The target is the alkyl hydroperoxide reductase AhpD from Streptomyces. The site of interest is a helical surface, where leucines, alanines and a methionine lie among acidic residues and lysines.

Target sequence: MPADLSARTADAVALLKESPETLNGFLKLSEIFESTTLDPHSRETVILTVAARNQCHLCVDMHEAKMAALGPAPDPERLDAVRTFTLQVLAASGAVGDADLAAFEKAGYTRRNALEVVLGIGTYTVSTFANRLTRAA

Starting binder, an 86-residue miniprotein: NNMSKAELKKRLKEILEEMEPPYIDHMILELKAAKGQLEVDDVDELLDLFSEEQLEKAVAAAEQWLRGVKIHRAKKAKRKKKKKKQ

The two are predicted to dock like this:
């Protein structure tokens, strides 16, 4: 049976309606993140890294599908570097050492990209924590 | 290609119905966000807020995403079989 789209539309944000500000903030941040200079594969890699780290399995499933829609990455080793850097930022609460930042840059990323990773971490921490919090209730 | 608004709305709903609920919910959230209309509960009312050009872009994005969902679904099935045999 096809899904009831009217019911889905009514329920799509039911739990997040408790804080329209939280939802709106996330949506604006995600729009900004999508406009950054990170390529689409790198952006999805940051999101997937945050989602997996924060144990949001729904978010992992959704963004694995988005990654698959992009097709094969032209440089999968470069994506390993941005995943590693994302984990380093998370583990150090932003205090990434010079050597780790240099490794990120050597893989072909810019200092601007490093700040855009920070943006992605913040953006997708909002959504992943909100999903975990609302599902736990 | 000059699909009418009604034809574009129909096509987008067909794509959404082919997806699993988490992907449907995500796409609906993105559509609501694009118009700042989180309170609109009816999918036809929501889609009526979009121009033909906006619906064309939404359909194209939804078609691309549905392809990714199908690929991801197939990969999950393969991983499940591999784990079961190991």
């Amino acid at each position: 049976m096809p899904a009831d789209l009217s019911a889905r539309t009514a329920d799509a944000v039911a739990l997040l309606k408790e804080s329209p500000e939280t939802l709106n903030g996330f949506l604006k941040l995600s729009e900004i993140f999508e406009s950054t200079t990170l390529d689409p594969h790198s952006r999805e890699t940051v999101i997937l890294t945050v989602a997996a780290r924060n144990q949001c399995h729904l978010c992992v499933d959704m963004h694995e599908a988005k990654m698959a829609a992009l097709g094969p990455a032209p440089d999968p080793e470069r994506l390993d570097a941005v995943r590693t850097f994302t984990l380093q930022v998370l583990a150090a609460s932003g205090a990434v050492g010079d050597a780790d930042l240099a490794a990120f840059e050597k893989a072909g990323y810019t200092r601007r990209n490093a700040l855009e990773v920070v943006l992605g971490i913040g953006t997708y921490t909002v959504s992943t924590f909100a999903n975990r919090l609302t599902r736990a209730a | 290609n000059n699909m009418s608004k009604a034809e574009l709305k129909k096509r987008l709903k067909e794509i959404l119905e082919e997806m699993e609920p988490p992907y449907i919910d995500h796409m609906i959230l993105e559509l609501k966000a694009a118009k700042g209309q989180l309170e609109v509960d009816d999918v036809d009312e929501l889609l009526d807020l979009f121009s033909e050009e906006q619906l064309e872009k939404a359909v194209a994005a939804a078609e691309q995403w549905l392809r990714g969902v199908k690929i991801h679904r197939a990969k999950k099935a393969k991983r499940k079989k591999k784990k079961k045999k190991q």

All structures and outcomes here reflect how a computer model sees the interface, and none is a laboratory measurement. Each round makes replacements in the binder and compares the result with the parent, the best design so far.

What happens with Q64W/G68K, in the binder's fourth helix? The pair is disfavored by the calculation. Neither the starting design nor the variant has a reliable placement on the target, so contacts cannot explain why.

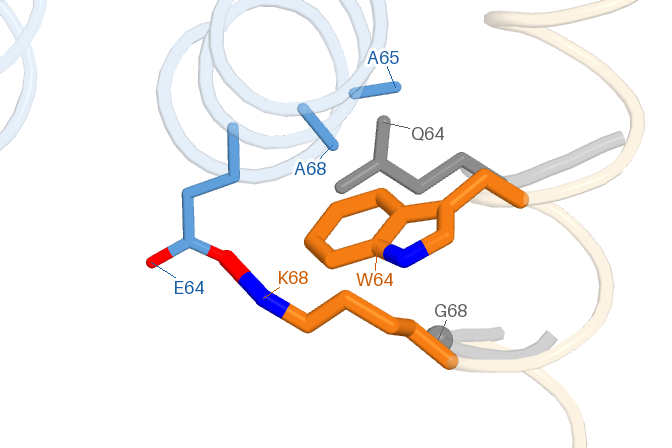
Q64W/G68K near target E64, A65 and A68, with old side chains gray, new ones orange and target residues blue, as in every close-up. In every panel, a dashed line is a polar contact in that particular model; the text counts only contacts that most of the models share.

How does I28V/E30M, in the second helix, fare? Computed binding is about unchanged, and the start remains the parent. Binder V28 finds no lasting partner, while M30 only grazes target L27.

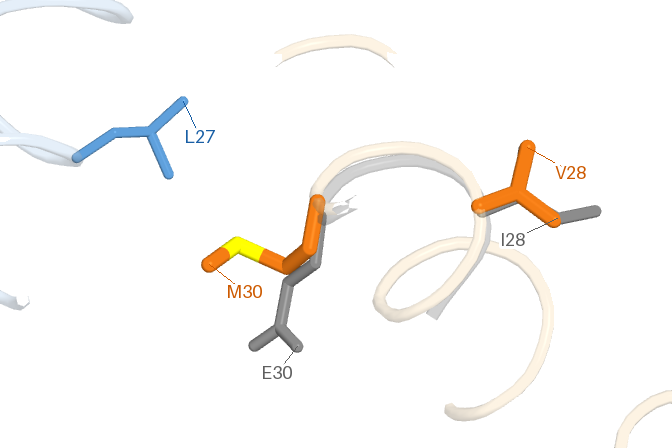
I28V/E30M beside target L27.

What about L29E/D41E? Computed binding goes down. The binder trades a hydrophobic helix residue for an acid and lengthens a loop acid, but its placement stays too uncertain to interpret.

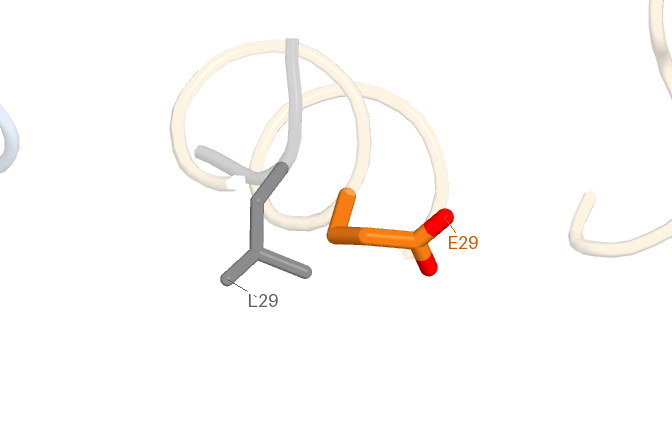
L29E, with no target residue close enough to draw.

And E30K/D41E? This variant is predicted to bind more tightly and becomes the parent. The previously unplaced binder now rests E41 against target A10 and brings K30 just within reach of target E34. Lysine may suit that acidic neighbor better than glutamate does, though neither replacement is tested alone.

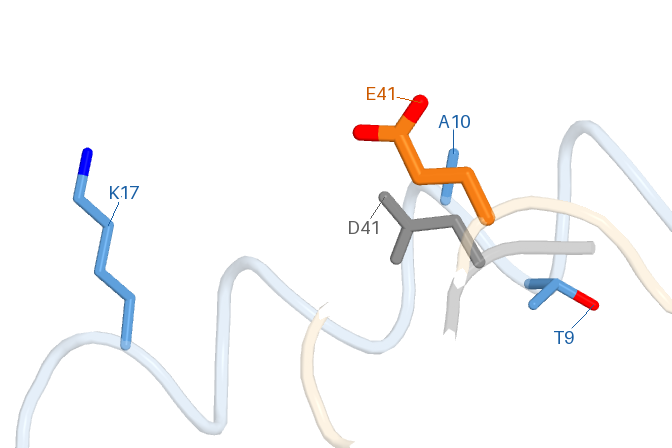
D41E with target T9, A10 and K17.

What does A33H/V43I do? Computed binding goes up, and both replacements are carried forward. Binder H33 keeps alanine's packing on target L27 and adds a hydrogen bond to target E31, a plausible source of the gain. Binder I43 lies against target L5, as valine did, while binder K30 now sits near the like charge of target K66.

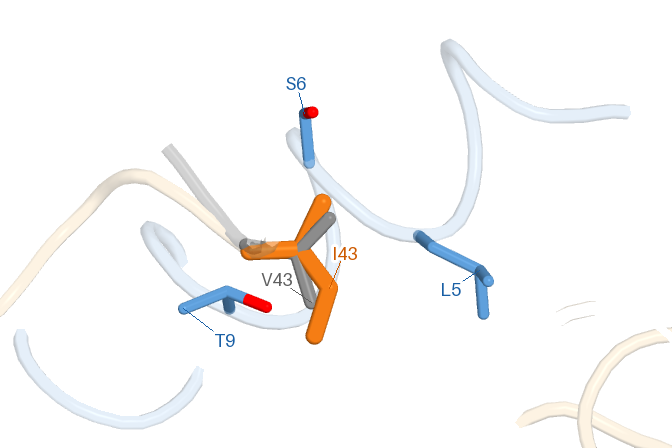
V43I with target L5, S6 and T9.

How does D25P/I43V compare? It is predicted to bind more weakly. Binder D25 gives up a salt bridge with target R8 for proline packing on target A12, while V43 still meets target L5. Binder L38 also leaves target L23, and H72 loses its hydrogen bond to the target D61 backbone. Proline, which lacks a backbone NH, may disturb the second helix.

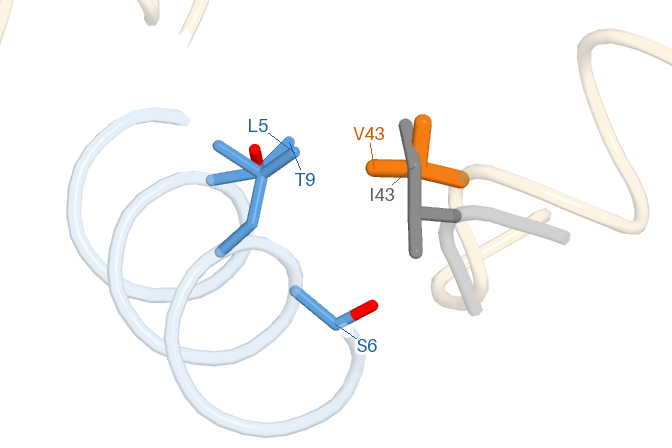
I43V with target L5, S6 and T9.

Where does P22E/I24L lead? Computed binding goes down. Binder E22 still packs on target L58 but brings an acid close to target D61, probably a repulsive pairing. Binder L24 keeps target L5 and loses R8. Farther off, binder L29 leaves target L27, and binder Q64 and H72 lose hydrogen bonds to the target backbone.

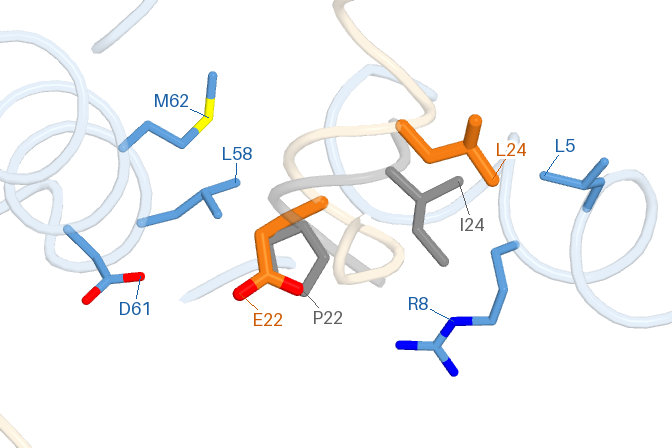
P22E/I24L with target L5, R8, L58, D61 and M62.

What comes of I24Q/H33Q? The calculation has no real preference, so the parent stays. Binder Q33 loses the hydrogen bond to target E31 but makes one to the backbone of target L27. Binder Q24 merely brushes target M1, where isoleucine packed on L5 and R8. The binder shifts, shedding contacts with target L5 and T9 and setting its P22 against target M62, so gains and losses may cancel.

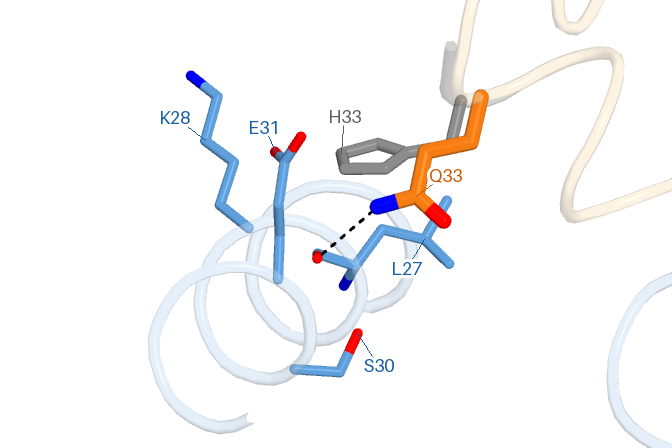
H33Q with target L27, K28, S30 and E31.

And I24Q/W65F? It is strongly favored by the calculation and becomes the parent. Binder Q24 has no stable contact, and binder F65 keeps tryptophan's packing on target A65 and K66 while releasing M62. Binder P22 again meets target M62 as contacts around target L5 and T9 fall away, and binder H26 gains a hydrogen bond to target K66. The smaller ring may let the second helix settle closer, but the credit belongs to the pair.

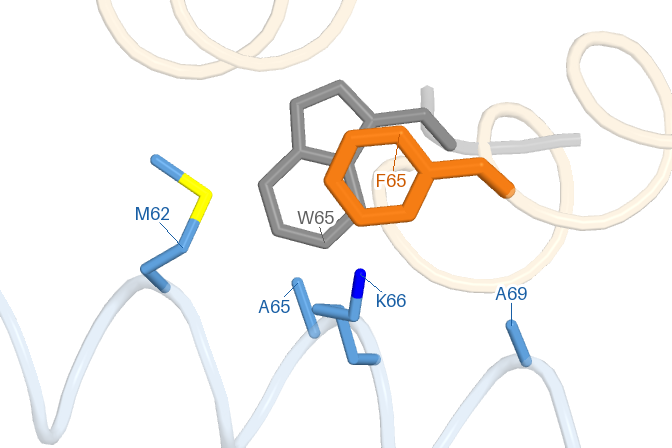
W65F with target M62, A65, K66 and A69.

What follows from Y23F/E39G? Computed binding drops sharply. Binder Y23 hydrogen-bonds to target D61 and packs on target M62 and A65, whereas phenylalanine meets target L58 in a different binding arrangement. Binder position 39 has no regular partner either way, which points to the missing hydroxyl, although glycine could also loosen the loop.

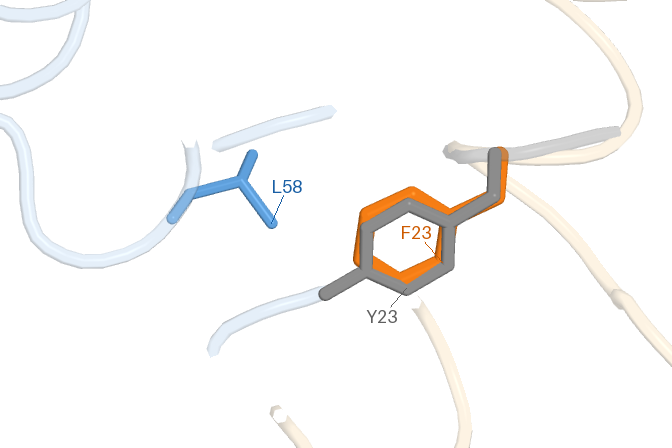
Y23F beside target L58.

How does L29F/I71V fare? Predicted binding holds about level, and the parent is kept. Binder F29 retains target L27 and adds A12, while V71 packs on target A68 as isoleucine did. Binder H33 loses target K28 and binder L38 loses target L27, perhaps offsetting the added contact.

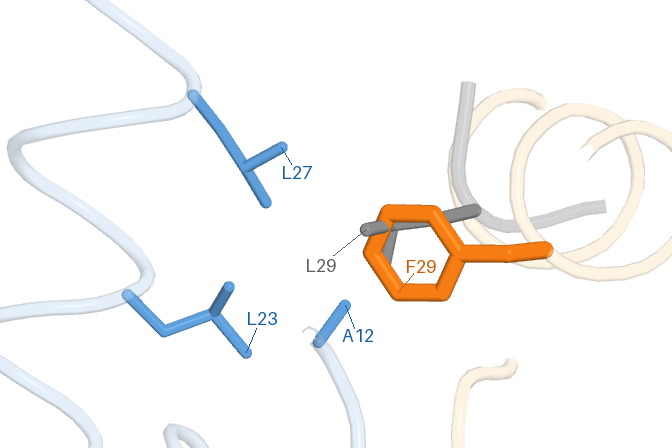
L29F with target A12, L23 and L27.

What about H33F/G68E? The calculation strongly disfavors it, and the binder no longer has a dependable placement. Phenylalanine cannot reproduce the side-chain hydrogen bonding of binder H33 at target E31. Binder G68 lightly touches target A65, A68 and A69, where glutamate may not fit. Either could be responsible.

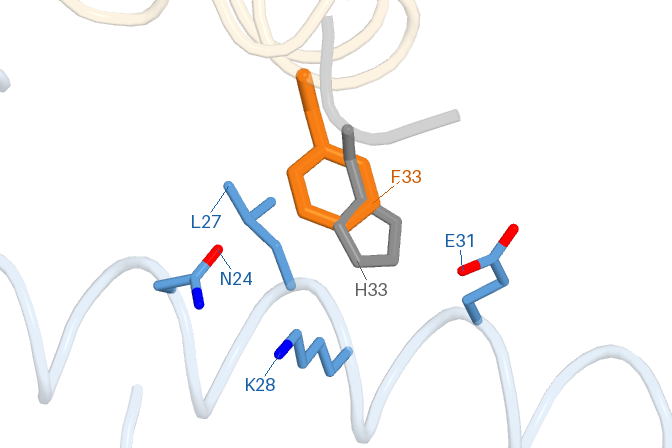
H33F with target N24, L27, K28 and E31.

What does P22L/G68V bring? The variant is predicted to bind far more weakly, with no reliable placement. In the parent, binder P22 lies on target M62 and G68 faces the target's alanines. Leucine may alter the shape of the first contact, and branched valine may hold the helices apart at the second.

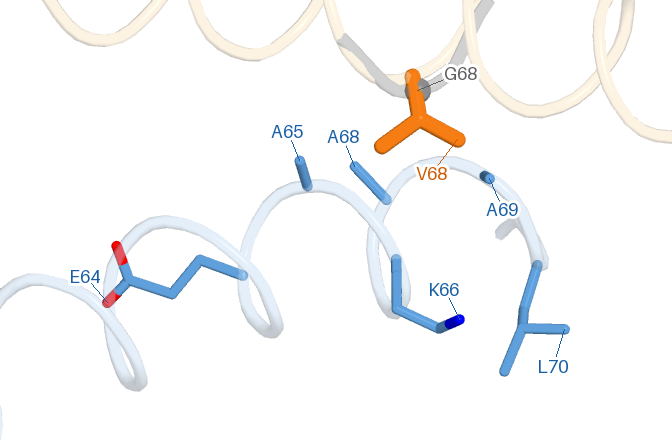
G68V with target E64, A65, K66, A68, A69 and L70.

How does Q64D/F65Y compare? Computed binding goes down. Binder Q64 packs on target A69 and hydrogen-bonds to its backbone, but the shorter aspartate hardly reaches it and has no amide to donate a bond. Binder Y65 keeps the ring's packing and adds a hydrogen bond to the target M62 backbone, yet binder H26 loses its bond to target K66.

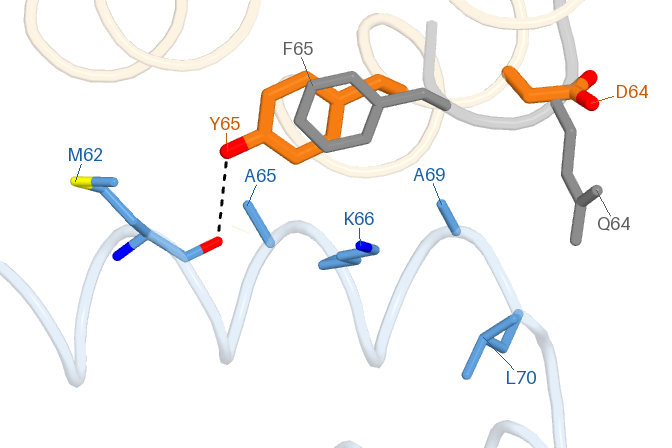
Q64D/F65Y with target M62, A65, K66, A69 and L70.

What happens with F65Q/H72N? The pair is heavily disfavored by the calculation. Binder Q65 keeps target K66 but loses target A65. Binder N72 preserves histidine's hydrogen bond to the target D61 backbone, while losing the side-chain bond and packing there. Binder Y23 and H26 also lose their bonds to target D61 and K66, suggesting that these contacts support one another.

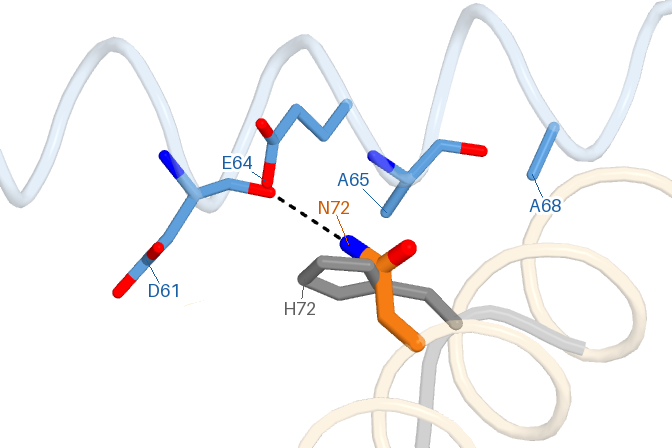
H72N with target D61, E64, A65 and A68.

And H33K/H72L? Computed binding falls steeply. Binder L72 still packs on target D61, E64 and A65 but loses both hydrogen bonds to D61. Binder K33 keeps target L27 and touches E31 without hydrogen-bonding to it. Binder F65 gains target M62, while Y23 and H26 again lose their bonds. Packing alone seems a poor substitute for this polar network.

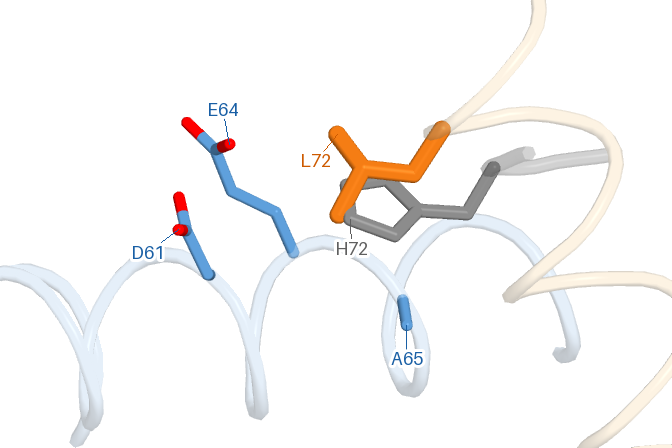
H72L with target D61, E64 and A65.

Where does L29Y/K30E lead? It is predicted to bind much more weakly. Binder Y29 packs on target V13 instead of L27, and binder H33 loses target K28 and its bond to E31. Binder position 30 trades a salt bridge with target E34 for one with K66. That removes a like-charge pairing, but apparently does not make up for the losses around target L27 and E34.

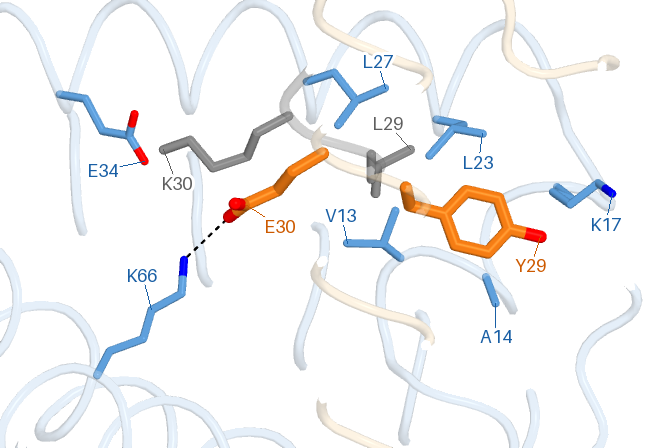
L29Y/K30E with target V13, L23, L27, E34 and K66.

What comes of Y23M/G68W? Computed binding goes far down, and the binder's placement becomes uncertain. Methionine lacks the hydroxyl that binder Y23 offers target D61, and tryptophan puts great bulk where binder G68 faces the target's alanines. Both are plausible causes.

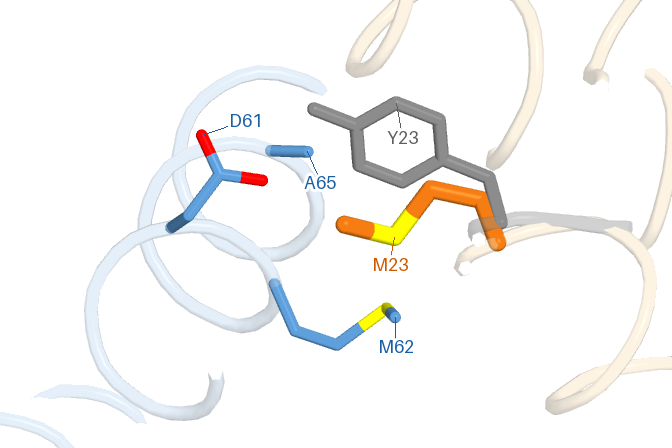
Y23M with target D61, M62 and A65.

The best design overall is the parent from round nine, carrying I24Q/E30K/A33H/D41E/V43I/W65F. It is predicted to bind far more tightly than the start, with a confidently modelled interface.

Its sequence is: NNMSKAELKKRLKEILEEMEPPYQDHMILKLKHAKGQLEVEDIDELLDLFSEEQLEKAVAAAEQFLRGVKIHRAKKAKRKKKKKKQ

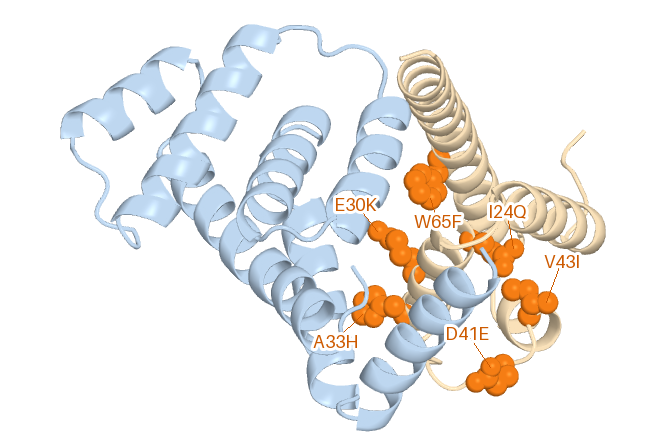
The final complex, with the target pale blue, the binder pale orange and side chains that differ from the start as orange spheres.

The predictions favor a binder whose second and fourth helices combine close packing with well-placed polar groups. Target D61 is a focal point, taking hydrogen bonds from binder Y23 and H72 and a salt bridge from K76. Around target M62, A65 and K66, the preferred binder has P22, a hydrogen-bonding H26 and a nonpolar ring at position 65. Binder Q64 reaches the target A69 backbone, and a small aliphatic residue at binder 71 covers target A68. Target L23 and L27 take hydrophobic cover from binder L38, joined at L27 by leucine or phenylalanine at binder 29. Binder H33 and K30 complement target E31 and E34.

The calculations argue against removing hydrogen-bond donors at binder 23, 64 or 72, placing an acid at binder 22, or putting proline at binder 25. They also favor keeping binder G68, since every larger residue tried there comes with weaker predicted binding. Because replacements always come in pairs, each of these single-position preferences remains an inference.